Side-chain swaps in a minibinder against a Saprospira CoA-binding protein

The surface this binder covers, on a CoA-binding domain-containing protein from Saprospira, is a hydrophobic helical patch bordered by loops and charged side chains. The binder, a 78-residue helical miniprotein, lays its second and third helices across it. All structures and outcomes here are computational predictions, and none comes from an experiment.

Target sequence: MSTLIIGASSKPDRYAYEAARRLLAIGETVYPLGYRAGKTAGELDILTSIPADLAVDSITLYLRPELQEEYFEQIVALAPKRIIFNPGTENPAFQQRLQAALPQAEIMAACTLVLINLDQY

Starting binder: NEEAEVMRLVKALKRAIAESGADIDLSDEELERFLASMVRYMKRKFPDASNEEILKLALKVLSDIFPLENKVFRKYLQ

Co-folded model of the target and the binder:
């Protein structure tokens, strides 16, 4: 399975960093996307743009609501099976718009680390 | 009702986190939303679980995510 992290961080004390580490540990392919180049989850390169023709099963957001709008079209184009809004990223209006554009997607407010811990990722 | 149950569990979890001394980089409002979302998810996934069972599971998960050293948590983690 594959996951795009929007809001990836090179700082080991950030939840996005730990999420990347744990996703890799369960065998997930991870595409970390962030504003700044760097390394996350040890040696995994942070992307600063979404590669052309990328396909992912899940998107997990570690991005504050006010920064999310610029990703709407790209998220719709990716059409993932699941979109997860982590704590502090909840955006009901944006989530409703995404659900309308992607009726088949599971759009949820949840903590990725919790889902991994419960073996529900 | 179900929402009142969720919020009672959230309040209990907030007290446990505060007593543990864990440093959580979330505002009070963000923490409440996180805990409520987690509790709602656990109740949906485990519909036969009691509130006590949900509380214990939530504390176990939180102790894995946040390094909790407070003795209050130890009785739930055994």
């Amino acid at each position: 399975m594959s996951t795009l992290i929007i809001g990836a961080s090179s700082k080991p004390d950030r939840y996005a960093y730990e999420a990347a580490r744990r996703l890799l540990a369960i065998g997930e392919t991870v595409y970390p996307l962030g504003y700044r180049a760097g390394k996350t989850a040890g040696e995994l390169d942070i992307l600063t743009s979404i590669p052309a023709d990328l396909a992912v099963d899940s998107i997990t957001l570690y991005l504050r609501p006010e920064l999310q709008e610029e990703y709407f079209e790209q998220i719709v184009a990716l059409a993932p099976k699941r979109i997860i809004f982590n704590p502090g990223t909840e955006n009901p209006a944006f989530q409703q718009r995404l659900q309308a554009a992607l009726p088949q997607a599971e759009i949820m407010a949840a903590c990725t680390l919790v889902l991994i811990n419960l073996d529900q990722y | 009702n179900e929402e009142a149950e969720v919020m009672r569990l959230v309040k209990a979890l907030k007290r446990a986190i505060a007593e543990s001394g864990a440093d959580i980089d979330l505002s009070d409002e963000e923490l409440e939303r996180f805990l409520a979302s987690m509790v709602r998810y656990m109740k949906r996934k485990f519909p036969d679980a009691s509130n006590e069972e949900i509380l214990k599971l939530a504390l176990k998960v939180l102790s894995d995510i946040f390094p909790l050293e407070n003795k209050v948590f130890r009785k739930y983690l055994q």

At the start, binder residues F34, M38, Y41, M42, L57, V61 and I65 cover the patch around the target's V114 and L118. Each mutant is compared with the parent, meaning the best design so far, and only a predicted improvement replaces it.

Mutant K45T is predicted to be a better binder. In the binder's second helix, K45 hydrogen-bonds to and packs against the target's Q120, while threonine keeps only the packing. That bond appears dispensable, and a shorter side chain may cost less to hold still. T45 is carried forward.

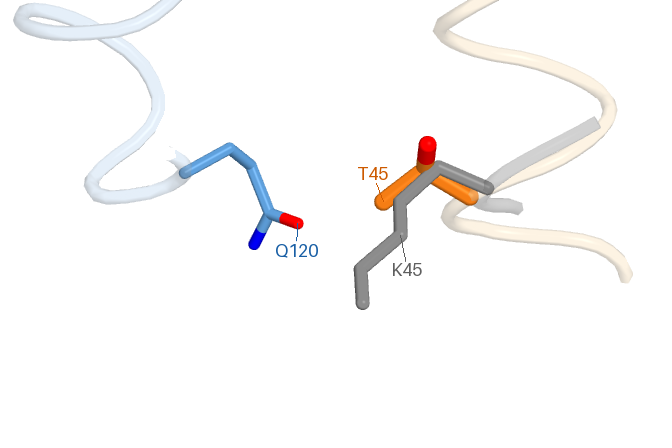
K45T beside target Q120, with the old side chain gray, the new one orange and target residues blue. Only one of the repeated predictions is pictured each time, with dashes for its possible hydrogen bonds; the text follows the consensus of the predictions, so the two can differ.

F34E/D64V sharply weakens predicted binding, leaving no reliable placement on the target. In the parent, F34 rests on the target's P87, C111 and V114, while D64, in the third helix, forms a salt bridge and a backbone hydrogen bond with R22 and a hydrogen bond with N117. The mutant puts charge into a greasy site and grease into a polar one, and either could be responsible.

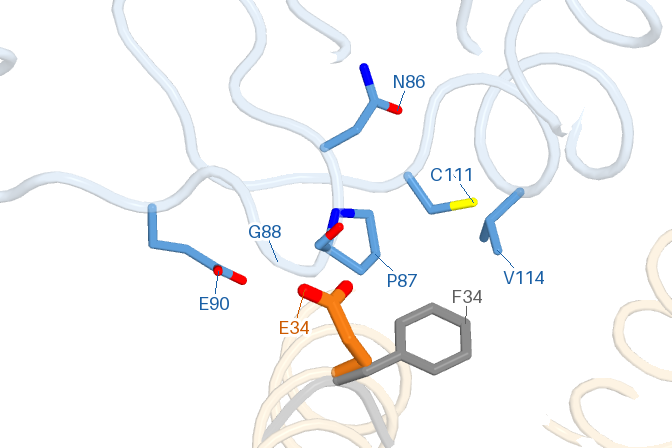
F34E laid onto the parent's pose, near target P87, C111 and V114.

Compared with the parent, the binder carrying R33E loses predicted affinity. R33, in the second helix, only grazes the target's E90 in this parent, and glutamate finds no stable partner. The binder shifts, and its L26 leaves target P87. Repulsion between the two acids is a plausible cause.

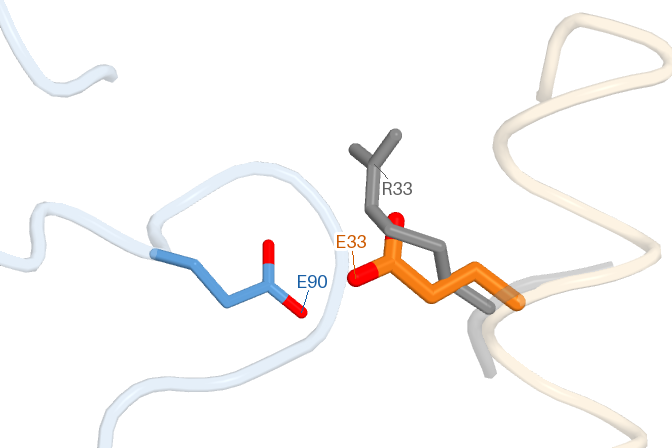
R33E near target E90.

Mutant R33L/F66L is probably a worse binder, by prediction. Leucine at 33 makes no lasting contact, and the loop residue F66, which packed against the target's Y15, becomes a leucine that hardly reaches it. The binder again shifts. Losing the positive charge or the aromatic contact could each matter.

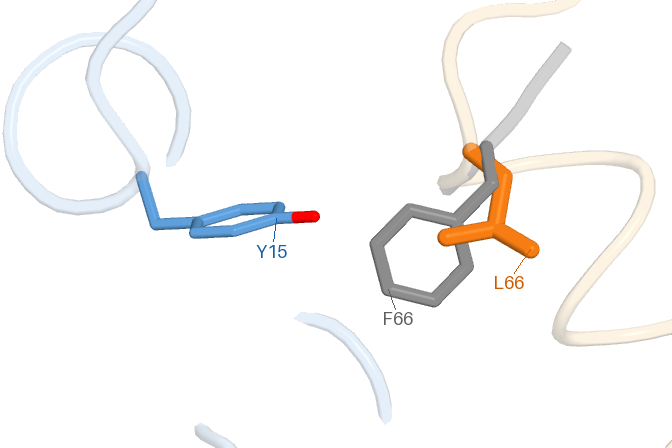
F66L near target Y15.

L68E/E69M improves predicted binding. Both positions lie in the binder's fourth helix, and neither holds a steady contact with the target before or after, so the interface offers no explanation. Both swaps join the parent.

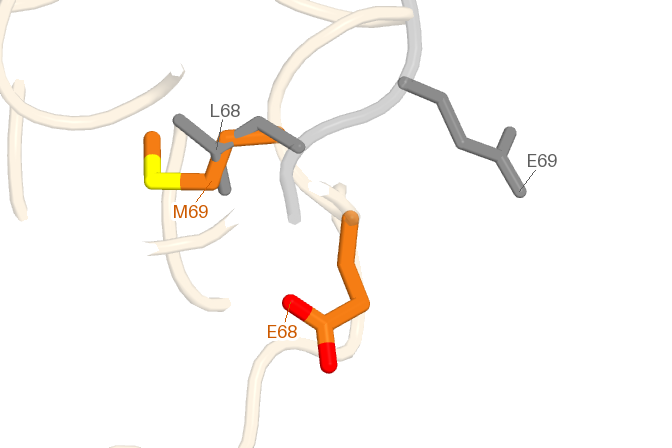
L68E/E69M, with no target residue close enough to be drawn.

Against this parent, T45R/D64E shows a large loss of predicted affinity. Arginine restores a hydrogen bond from position 45 to the target's Q120, which threonine was only brushing. Glutamate at 64, one carbon longer than aspartate, keeps the backbone hydrogen bond with target R22 and the packing on N117, but loses the salt bridge and the N117 hydrogen bond. The damage cannot be assigned to one swap.

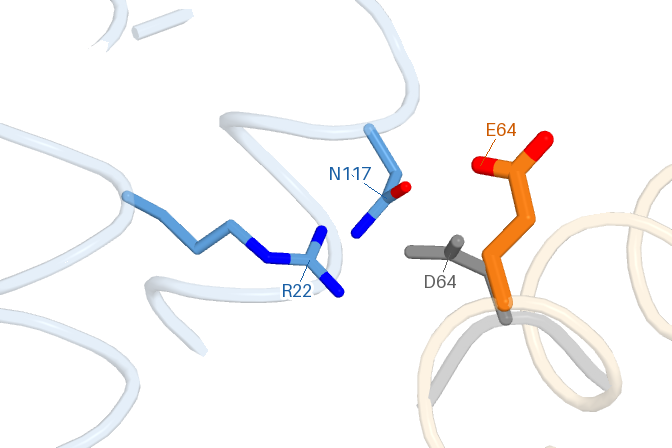
D64E with target R22 and N117.

Mutant E30Q/S37V is predicted to be a neutral change. In the second helix, E30 gives up its salt bridge with the target's R64, and position 37 trades a hydrogen bond to the backbone of A109 for packing on P87 and A110. Binder L26 moves from P87 to Y15, F34 also leaves P87, and R33 and Y41 gain packing on P87 and M108, respectively. Gains and losses may cancel, and the parent stays.

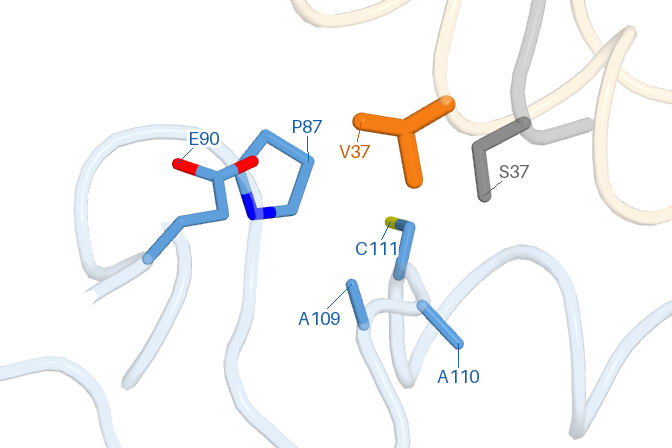
S37V near target P87, A109 and A110.

L26Q weakens predicted binding. This loop leucine packs against the target's P87, whereas glutamine lies against Y15 and hydrogen-bonds to it. Binder F34 and S37 gain packing, but S37 loses its bond to A109, I65 leaves V114, and D25 comes close to the target's like-charged D13. One new hydrogen bond seems poor payment for that rearrangement.

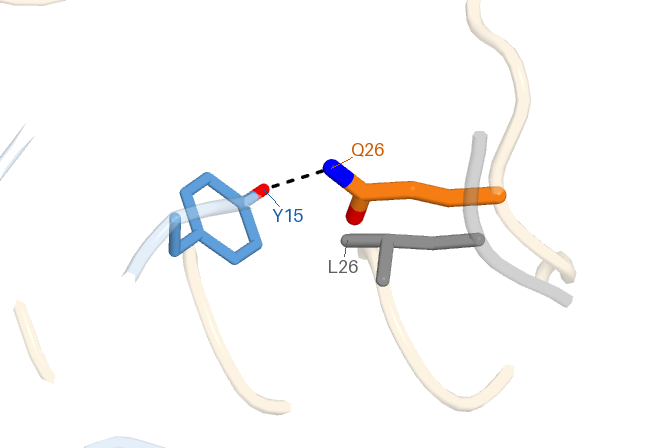
L26Q near target Y15, with the parent laid onto the new pose.

Relative to the parent, the binder with D25H gains predicted affinity. This loop position only skims the target's Y15 as either residue, so direct contacts do not account for the gain. Removing a negative charge in the neighborhood of target D13 may help. H25 is kept.

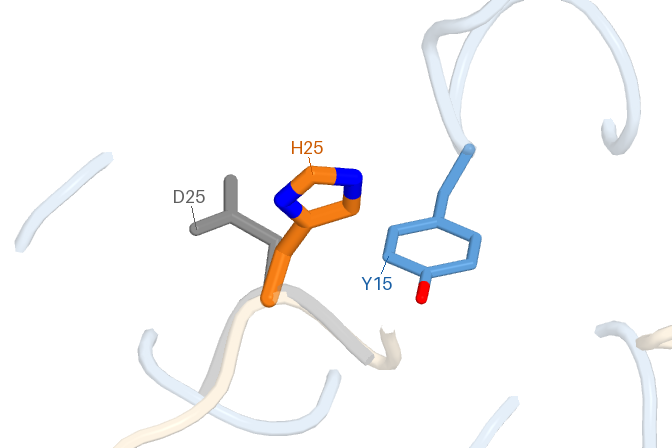
D25H near target Y15.

Mutant R33E, made on this new parent, is predicted to be a worse binder. Here R33 forms a full salt bridge with the target's E90, and glutamate makes only marginal contact, so the loss probably reflects the broken charge pair.

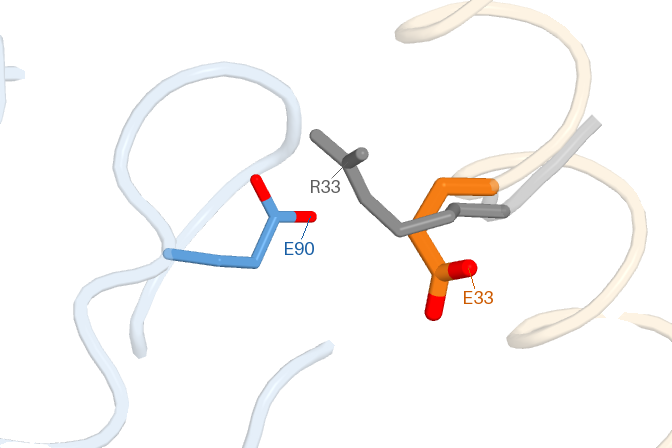
R33E beside target E90.

Y41F/D64E leaves predicted binding about the same. Phenylalanine, in the second helix, keeps the tyrosine's packing on target L115, L118 and Q120, but lacks the hydroxyl that bonded to Q120. E64 retains only packing on N117. Glutamate at 64 is therefore not always ruinous, although Y41F could be masking a cost. Neither swap is adopted here.

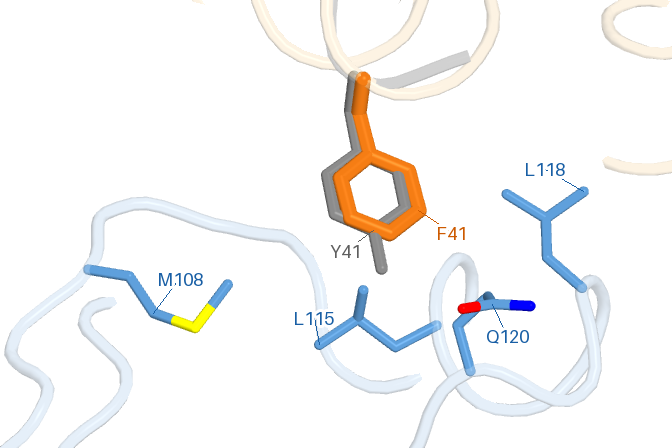
Y41F among target M108, L115, L118 and Q120.

Compared with the parent, the binder carrying R33E/Y41F has lower predicted affinity. F41 again keeps the ring's packing without the hydrogen bond, while E33 replaces the salt bridge to target E90 with two acids close together. Since R33E alone fares worse on this same parent, it is the likelier cause.

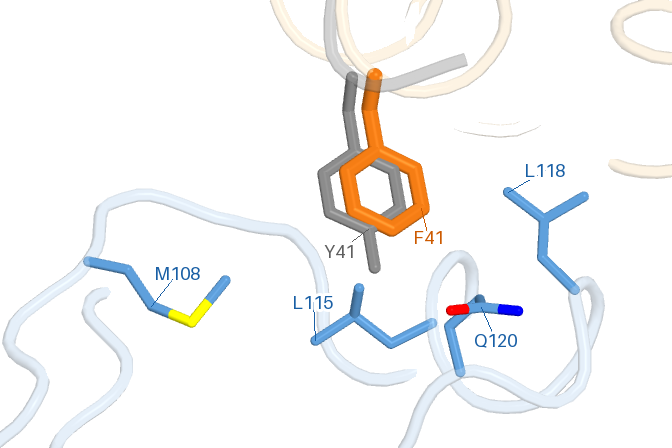
Y41F near target L115, L118 and Q120.

Mutant M7A/Y41F is probably a better binder, according to the prediction. Position 7, in the first helix, has no stable target contact as methionine or alanine. F41 still lies against the target's L115, L118 and Q120, suggesting that the ring matters more than the hydroxyl. Neither swap is tested alone, so the credit stays with the pair, and both are carried forward.

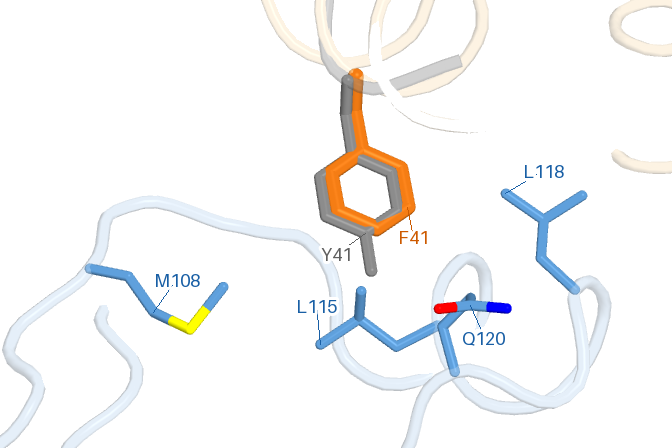
Y41F against target L115, L118 and Q120.

M38T/V61L greatly weakens predicted binding, and no trustworthy complex emerges. In the parent, M38 from the second helix and V61 from the third both press on the target's V114, with V61 also touching N117 and L118. The shorter, more polar threonine may leave a gap, and the larger leucine may crowd the patch. Hydrophobic character alone may not be enough where the fit is close.

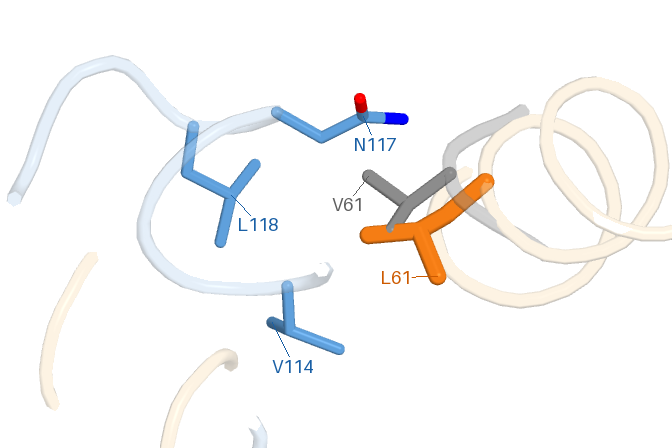
V61L near target V114, N117 and L118.

Next to the parent, the binder with R33E/V72T shows a drop in predicted affinity. Position 72, in the fourth helix, makes no steady target contact either way. E33 once more sets its charge near the target's E90 in place of a salt bridge, which probably outweighs the hydrogen bond binder S37 regains to the A109 backbone.

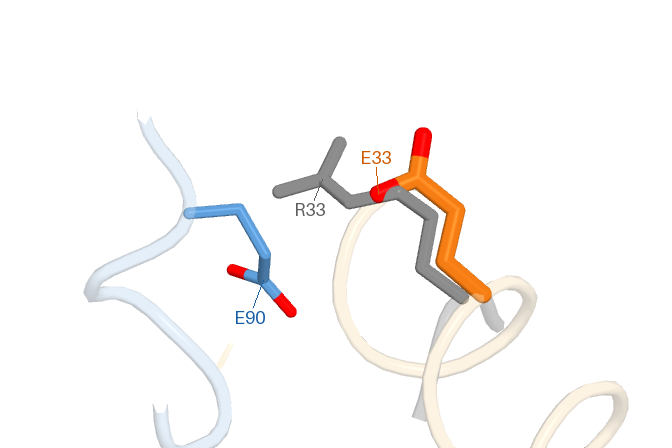
R33E near target E90.

Mutant E30K is predicted to be a far worse binder. E30 forms a salt bridge with the target's R64 and packs on G88, while lysine loses the bridge and scarcely touches G88. Glutamine was tolerated here alongside S37V, so placing a positive charge near R64 may hurt more than simply removing the negative one.

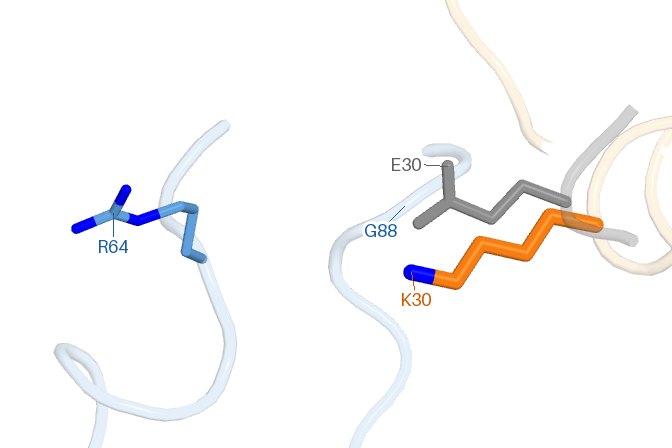
E30K near target R64 and G88.

R33E, alone on the current parent, strongly weakens predicted binding. The salt bridge to the target's E90 gives way to neighboring negative charges. Along with E30K, this suggests that the second helix needs its charges to complement the target's.

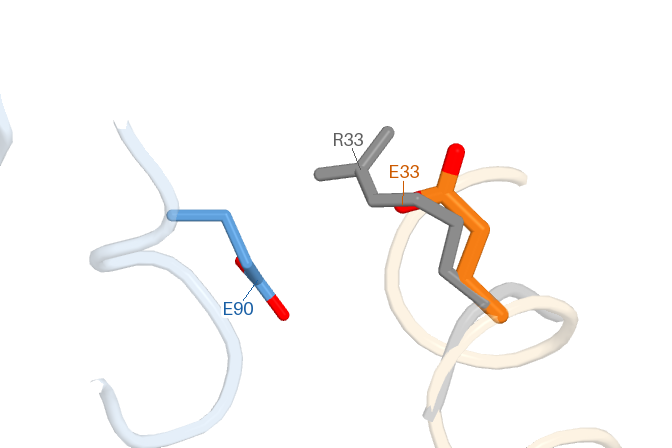
R33E next to target E90.

The best design overall carries M7A/D25H/Y41F/K45T/L68E/E69M. It is predicted to bind far better than the starting design, and its interface is modelled with confidence.

Final binder: NEEAEVARLVKALKRAIAESGADIHLSDEELERFLASMVRFMKRTFPDASNEEILKLALKVLSDIFPEMNKVFRKYLQ

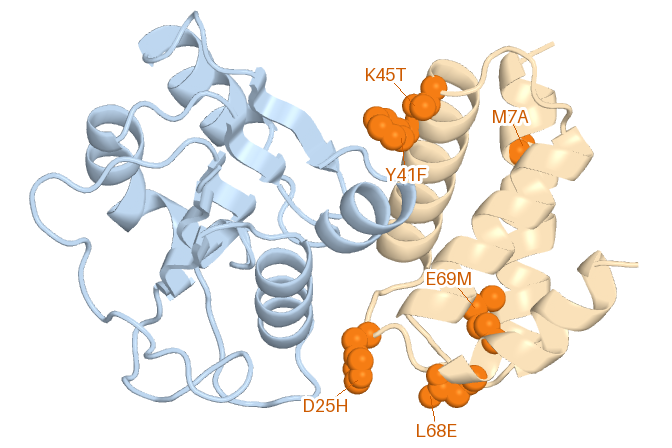
The whole final complex, with the target pale blue, the binder pale orange and side chains that differ from the start as orange spheres.

On this target, the predictions favor a close-fitting hydrophobic center. Binder F34, M38, F41, M42, L57, V61 and I65 cover the target's L113, V114, L115 and L118, with F34 reaching to P87 and C111. In the loops, L26 supplies a nonpolar contact with P87 and F66 an aromatic one with Y15. Near Q120, a plain ring at 41 and a small threonine at 45 suffice, with no hydrogen bond needed.

Around that center, they favor an acid at binder position 30 facing target R64, arginine at 33 facing E90, and aspartate at 64 for the fullest set of contacts with R22 and N117. The clearest things to avoid are reversed charges at 30 or 33 and glutamine at 26. Polar or resized side chains in the center also look risky, although that evidence comes only from paired swaps.